# Reshaping a nanobody's interface with HUB1

The starting design is a nanobody modelled against HUB1, a small ubiquitin-like modifier, with its long CDR3 loop lying along a strand and a helix of the target. All structures and binding effects here are computed, so experiments might show something different.

Target sequence: MIEVIVNDRLGKKLRVKCLSTDSVGDLKKVLAVQLGTAHGKVALHKGGVNLKDHISLDDYEVHDGTYLELYYL

Starting nanobody: QVQLQESGGGLVAAGGSLRLSCAASGNIFNILEMGWYRQAPGKERELVASITVGGSTDYADSVKGRFTISRDNAKNTVYLAMASLKPEDTAVYYCAARLFKRENGVIILPRGSYYWGQGTQVTVSS

Modelled complex:
Amino acid sequence: MIEVIVNDRLGKKLRVKCLSTDSVGDLKKVLAVQLGTAHGKVALHKGGVNLKDHISLDDYEVHDGTYLELYYL
Amino acid sequence: QVQLQESGGGLVAAGGSLRLSCAASGNIFNILEMGWYRQAPGKERELVASITVGGSTDYADSVKGRFTISRDNAKNTVYLAMASLKPEDTAVYYCAARLFKRENGVIILPRGSYYWGQGTQVTVSS
Repeated sequence: MIEVIVNDRLGKKLRVKCLSTDSVGDLKKVLAVQLGTAHGKVALHKGGVNLKDHISLDDYEVHDGTYLELYYL
Repeated sequence: QVQLQESGGGLVAAGGSLRLSCAASGNIFNILEMGWYRQAPGKERELVASITVGGSTDYADSVKGRFTISRDNAKNTVYLAMASLKPEDTAVYYCAARLFKRENGVIILPRGSYYWGQGTQVTVSS
């Protein structure tokens, strides 16, 4: 398992433990539940790059301790 | 622990309709999404339709426009309305629920986070 740190626009950090083989969409689904929104209404960025839902976290080189930015759409 | 109880399967003529139900009980507060998967003989289990707790849906291309997934939050039940059924839809249909955990303020999406029902047979005759 890896731990991913997700920063929202409000300075809040959400910490999620998941598999590196999980998709970006899988991560968005759990984040959306915590934020009280739909997973299609958030975007995740790594280093300014928008992450596509069907691609695995490890394909984007998301590793243990990686920071991602969350944007509300 | 989540228990899933499926109902509504059976034999139906091609062009017909069925409605599957799946009631969730137990630790329902950590459900991320529920859905239906199907497995035909000699084939791998495939997603048919899913719905998140927030109401977002996803469908396999082969069932778009014919199947509708819906959720009754008060009953913790999901439904699959199947219309215009084809012999190719014949399979065992499994209800599935995906859960998360929280430990020490950390959200955990564990390996094998899916819980499965026992399956219900749908047979579409030509």

Residues are numbered sequentially along each chain, not by an antibody scheme.

In CDR3, the backbone of Ile107 hydrogen-bonds to target Arg15 and Lys17, and that of Leu109 to Lys17, much as neighboring strands pair in a sheet. Binder Val106 and Ile108 rest against this target strand, and Arg111 touches target Leu19. On the helix, target Val30 and Val33 form a hydrophobic patch covered by binder Leu32 (CDR1) and Phe100 (CDR3). Around it, binder Glu33 forms a salt bridge with target Lys29, binder Arg98 forms another with Asp26, and binder Arg102 hydrogen-bonds to Gln34.

Each mutant is made from the best design so far and compared with it.

## 1. R98N, V106K, L109R

For the R98N, V106K, L109R mutant, the predicted strength of binding shrinks sharply. No reliable complex emerges, so only the old contacts can guide us. Asn98 lacks the charge that paired with target Asp26, while Lys106 brings a positive charge to a position beside target Arg15 and Lys17. Arg109 adds another near Lys17. Repulsion is plausible, but the changes cannot be judged separately.

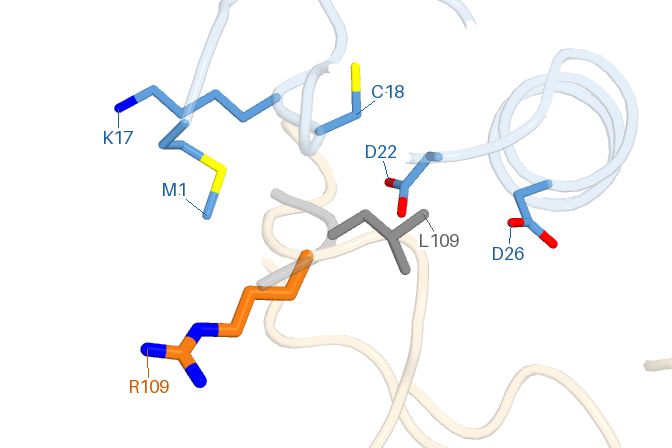
L109R near target Lys17, Cys18, Asp22 and Asp26, with the old side chain gray, the new one orange and target residues blue. Dashes in these pictures mark polar contacts in a single prediction; the text goes by what most predictions agree on, which may be fewer bonds.

## 2. L32D, V106L, I108V

What L32D, V106L and I108V do to predicted binding is greatly reduce it. The model cannot place this mutant with any certainty. The CDR3 changes are conservative, whereas Asp32 puts a carboxylate where leucine covered target Val30 and Val33. Burying a charge is costly, which makes L32D the likeliest suspect, though it is not isolated here.

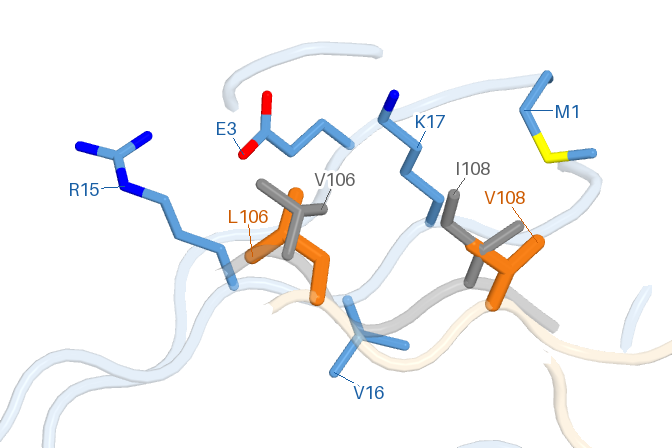
V106L and I108V beside target Met1, Arg15, Val16 and Lys17.

## 3. V106Y, I107V, L109Y

Computed for V106Y, I107V and L109Y: much weaker binding to the target. The binding mode becomes uncertain. All the changes fall in the segment that pairs with the target strand. Valine shortens a side chain that reached target Val16, Val30 and Gln34, and the bulky tyrosines may keep the backbones from meeting.

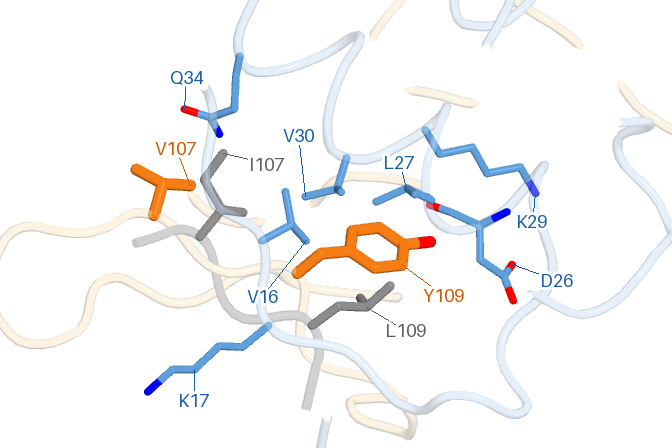
I107V and L109Y, laid onto the earlier design's pose, near target Val16, Lys17, Asp26 and Val30.

## 4. F100H, I107Y

Given F100H and I107Y, the model would expect greatly diminished binding. It finds no dependable arrangement for the pair of proteins. Histidine is more polar than the phenylalanine that covered target Val30 and Val33, and tyrosine may be too large for the space Ile107 occupies between strand and helix. Either could account for the loss.

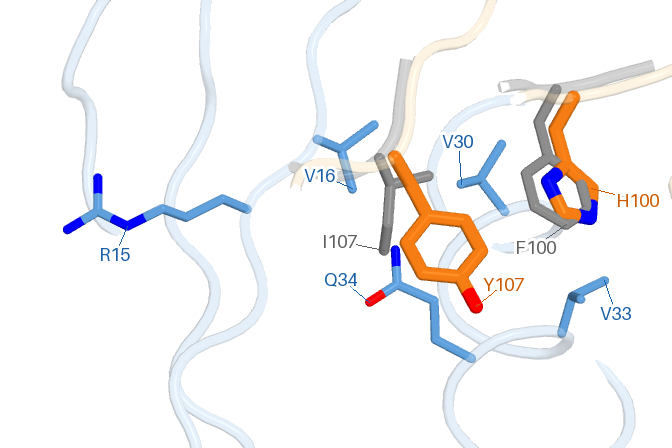
I107Y and F100H with target Val16, Val30, Val33 and Gln34.

## 5. V106I

Relative to the best design so far, V106I seems in the model to leave complex formation unaffected. Isoleucine leans on target Arg15 and Lys17 just as valine does. Both are beta-branched and suit an extended backbone, and the extra carbon finds no new partner. The starting design is kept.

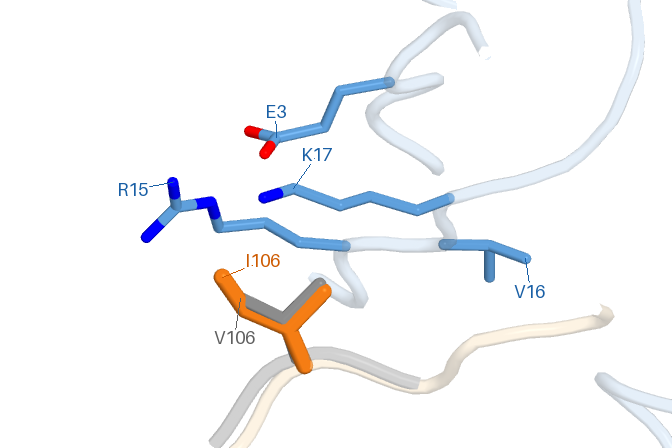
V106I beside target Glu3, Arg15, Val16 and Lys17.

## 6. F100L, R111Y

For the F100L, R111Y mutant, computed binding strength drops steeply. With no trustworthy structure, the cause stays open. Leucine remains hydrophobic but offers target Val30 and Val33 less surface than an aromatic ring does. Tyrosine replaces the flexible arginine next to target Leu19 with a rigid ring that may fit poorly.

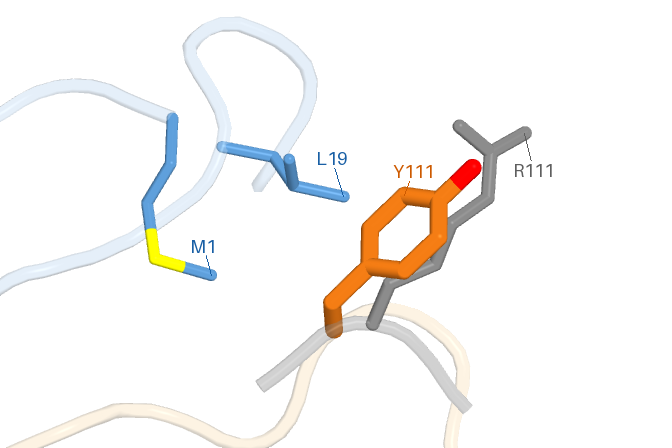
R111Y near target Met1 and Leu19.

## 7. L32Y, E33Y, L109K

The predicted effect of L32Y, E33Y and L109K is to cut binding severely. The model fails to settle on a complex. Tyr33 cannot keep the salt bridge to target Lys29, Tyr32 may crowd the valine patch, and Lys109 puts a charge in the strand-pairing segment. Their individual costs are unknown.

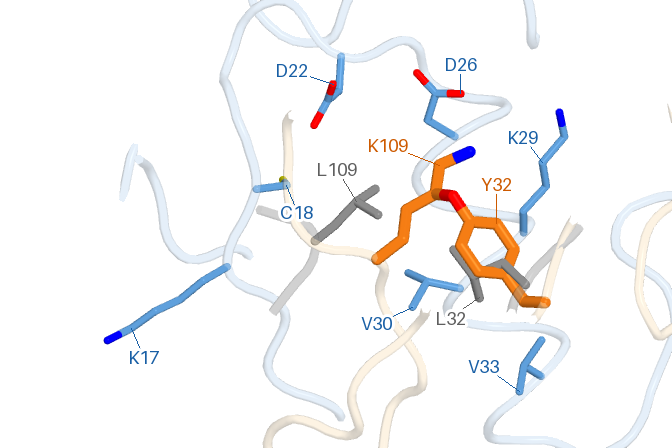
L109K and L32Y, laid onto the earlier design's pose, near target Lys17, Asp26, Val30 and Val33.

## 8. L32Q

Computed for L32Q: far weaker binding to the target. This change alone is enough to leave the nanobody without a well-defined position. Glutamine is close to leucine in size, but its amide needs hydrogen-bond partners that the side chains of target Val30 and Val33 cannot supply. The patch appears to need a nonpolar cover, which also fits the loss in the mutant containing L32D.

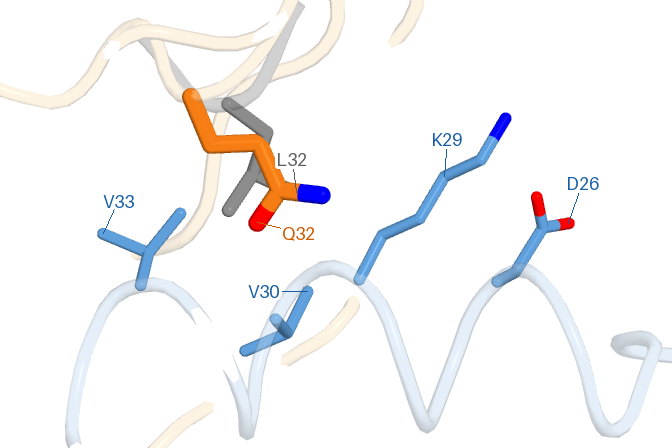
L32Q facing target Asp26, Lys29, Val30 and Val33.

## 9. R98S

Given R98S, the model would expect essentially unaltered binding. Ser98 loses the salt bridge to target Asp26 and makes no lasting contact. Elsewhere, binder Ile107 trades target Val30 for Leu14, binder Leu109 gains Cys18 and Leu27, and binder Glu33 nestles less closely against Lys29. The new contacts may compensate, or the salt bridge may be worth little. Arg98 stays.

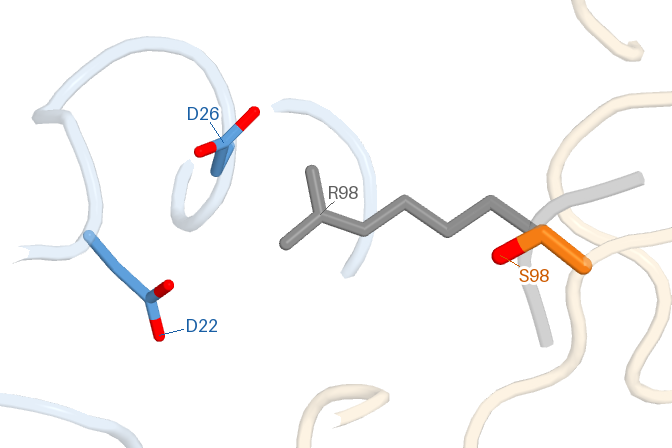
R98S near target Asp22 and Asp26.

## 10. F100I, V106Y

Relative to the best design so far, F100I with V106Y seems to strongly disfavor the modelled complex. No convincing placement is found. Position 100 again loses its ring over target Val30 and Val33, and position 106 again carries tyrosine beside the target strand. Both features have appeared in earlier setbacks, but never alone.

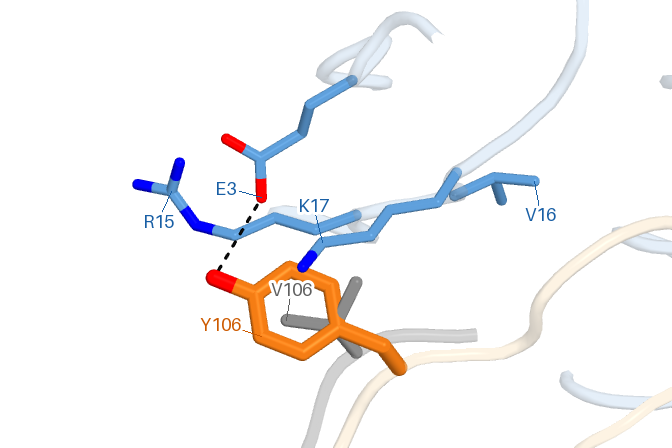
V106Y beside target Glu3, Arg15, Val16 and Lys17.

## 11. V106I, I108T, G112N

For the V106I, I108T, G112N mutant, the predicted strength of binding grows. Ile106 keeps its contacts with target Arg15 and Lys17. Thr108 still touches Lys17 but no longer Met1, Asn112 has no steady target partner, and binder Leu109 now reaches Val30.

Since V106I alone was neutral, the gain probably involves the other changes or the combination. Threonine keeps a beta-branched shape while tolerating water better, and replacing glycine may restrain the loop. This becomes the best design so far, with all three changes carried forward.

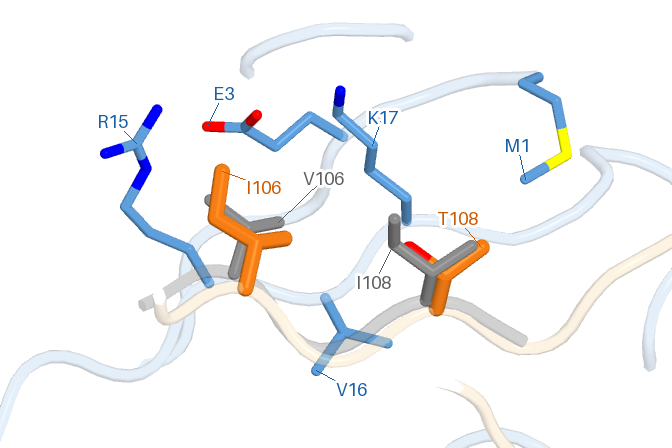
V106I and I108T alongside target Met1, Arg15, Val16 and Lys17.

## 12. F100W

What F100W does to predicted binding is improve it. In the preceding design, Phe100 touches only target Val33, whereas Trp100 settles against Val30. Binder Ile107 gives up its own contact with Val30, and binder Ile106 picks up Val16. The broader ring probably covers the hydrophobic helix face better, consistent with the losses in mutants carrying histidine, leucine or isoleucine here. Trp100 is carried forward.

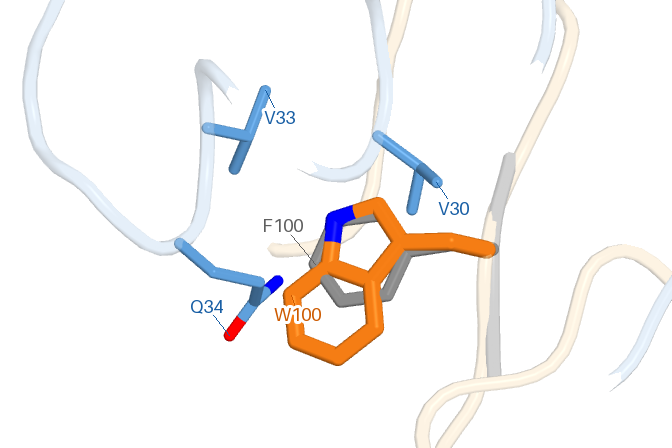
F100W with target Val30, Val33 and Gln34.

## 13. L32M, R98E, R111A

Computed for L32M, R98E and R111A: a large loss of binding. The predicted complex is too uncertain to read. In the best design so far, Arg98 pairs with both target Asp22 and Asp26, so glutamate would turn attraction into repulsion. That could be harsher than simply removing the charge, as R98S did. However, Met32 also reshapes the contact with the helix, and Ala111 may no longer reach target Leu19.

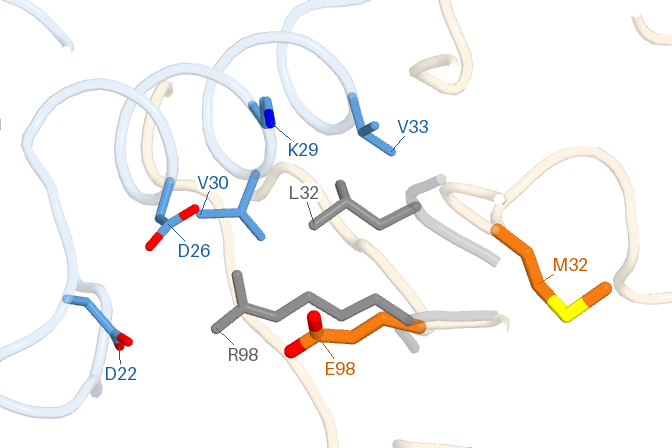
L32M and R98E, laid onto the earlier design's pose, near target Asp22, Asp26, Val30 and Val33.

## 14. N30P, Y114R

Given N30P and Y114R, the model would expect improved binding. Neither old residue holds a steady target contact, and nor does Pro30, but Arg114 forms a salt bridge with target Asp26. CDR2 gains contacts too: Val53 with target Val33, Ser56 with Ala38, and Asp58 through a salt bridge with Lys29. Binder Leu32 loses Lys29, and binder Ile106 loses Val16.

The added positive charge suits this acidic spot, but proline may also help by stiffening CDR1, so the credit cannot be divided. Both changes are carried forward.

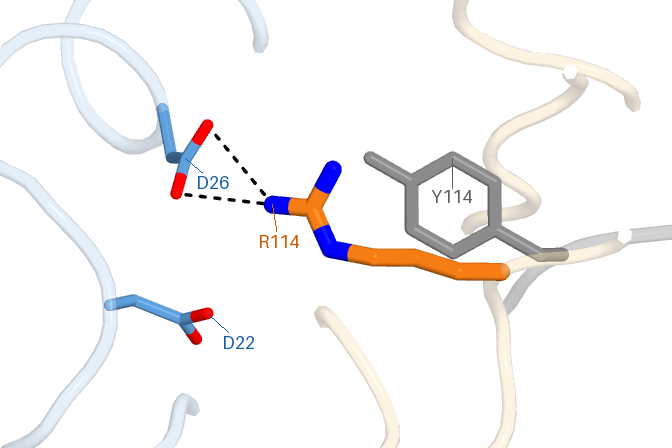
Y114R near target Asp22 and Asp26.

## 15. G54F, W100V, T108E

Relative to the best design so far, G54F, W100V and T108E together seem to strongly disfavor the predicted complex. Gly54 only grazed target Val33, while Phe54 lies against Gly36, Thr37 and Ala38, and Glu108 touches Met1 as well as Lys17. Yet Val100 merely brushes Val30, where tryptophan had come to cover both Val30 and Val33.

Binder Leu32 regains Lys29, but in CDR2, Val53 and Ser56 lose their contacts and Asp58 loses a hydrogen bond to target His39. An uncovered valine patch and a displaced CDR2 probably outweigh the additions.

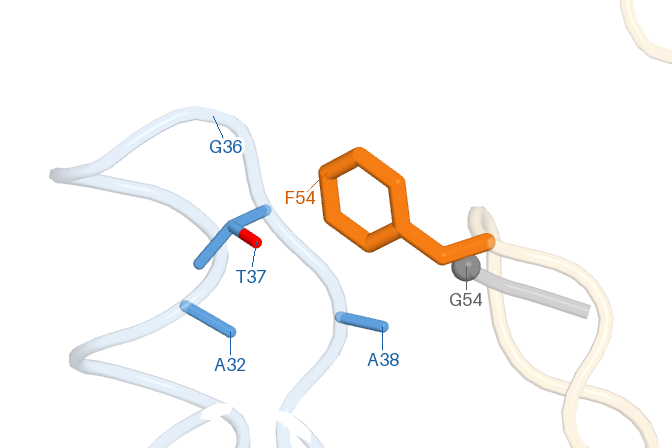
G54F, with the old binder laid onto the new pose, near target Ala32, Gly36, Thr37 and Ala38.

## 16. R111Q

For the R111Q mutant, the predicted strength of binding persists, about unchanged. Glutamine rests against target Leu19 as arginine does, suggesting that this contact uses the side chain's carbon stem and does not need its charge. Arg111 is retained.

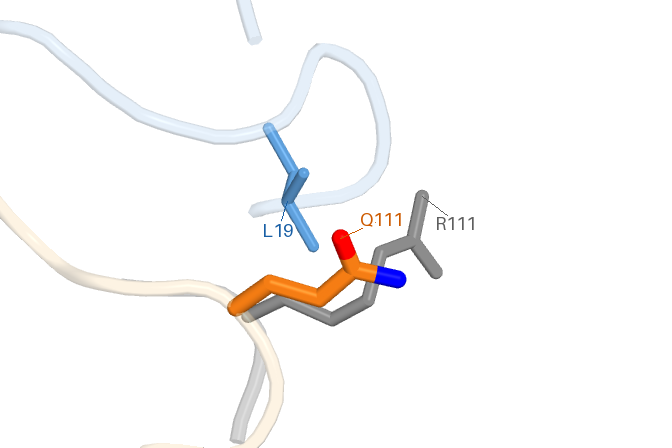
R111Q beside target Leu19.

## The resulting design

The best design overall is mutant 14, which carries N30P, F100W, V106I, I108T, G112N and Y114R. It is predicted to bind far better than the start, and the model is confident in its interface.

Final nanobody: QVQLQESGGGLVAAGGSLRLSCAASGNIFPILEMGWYRQAPGKERELVASITVGGSTDYADSVKGRFTISRDNAKNTVYLAMASLKPEDTAVYYCAARLWKRENGIITLPRNSRYWGQGTQVTVSS

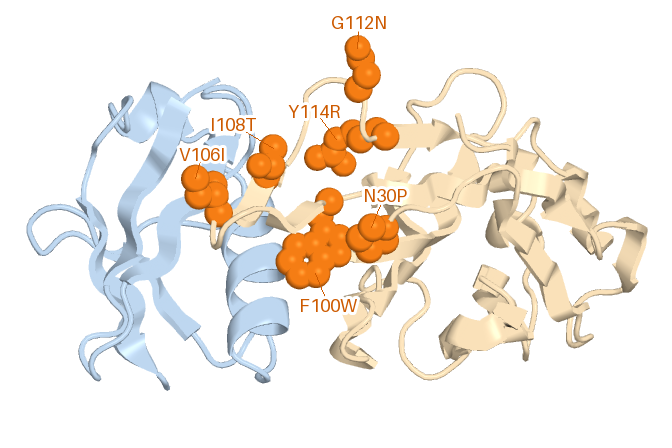
The whole final complex, with the target pale blue, the binder pale orange and side chains that differ from the start as orange spheres.

## What HUB1 wants from a binder

The predictions favor a hydrophobic cover for target Val30 and Val33, with leucine at binder position 32 and a large aromatic, preferably tryptophan, at 100. They also favor a CDR3 segment whose backbone pairs with target Arg15 and Lys17. The best design uses Ile107 and Leu109 to reach from that strand to the helix, with beta-branched residues at 106 and 108.

Around this core, the favored design matches charges: binder Glu33 and Asp58 face target Lys29, while binder Arg98 and Arg114 face Asp26, with Arg98 also reaching Asp22. Position 111 accepts glutamine, and in the starting design position 98 accepts serine.

The clearest thing to avoid is a polar residue at 32. The predictions also caution against a smaller side chain at 100, tyrosine or positive charge at 106 and 109, tyrosine at 107, and an acid at 98, although these appear only alongside other changes.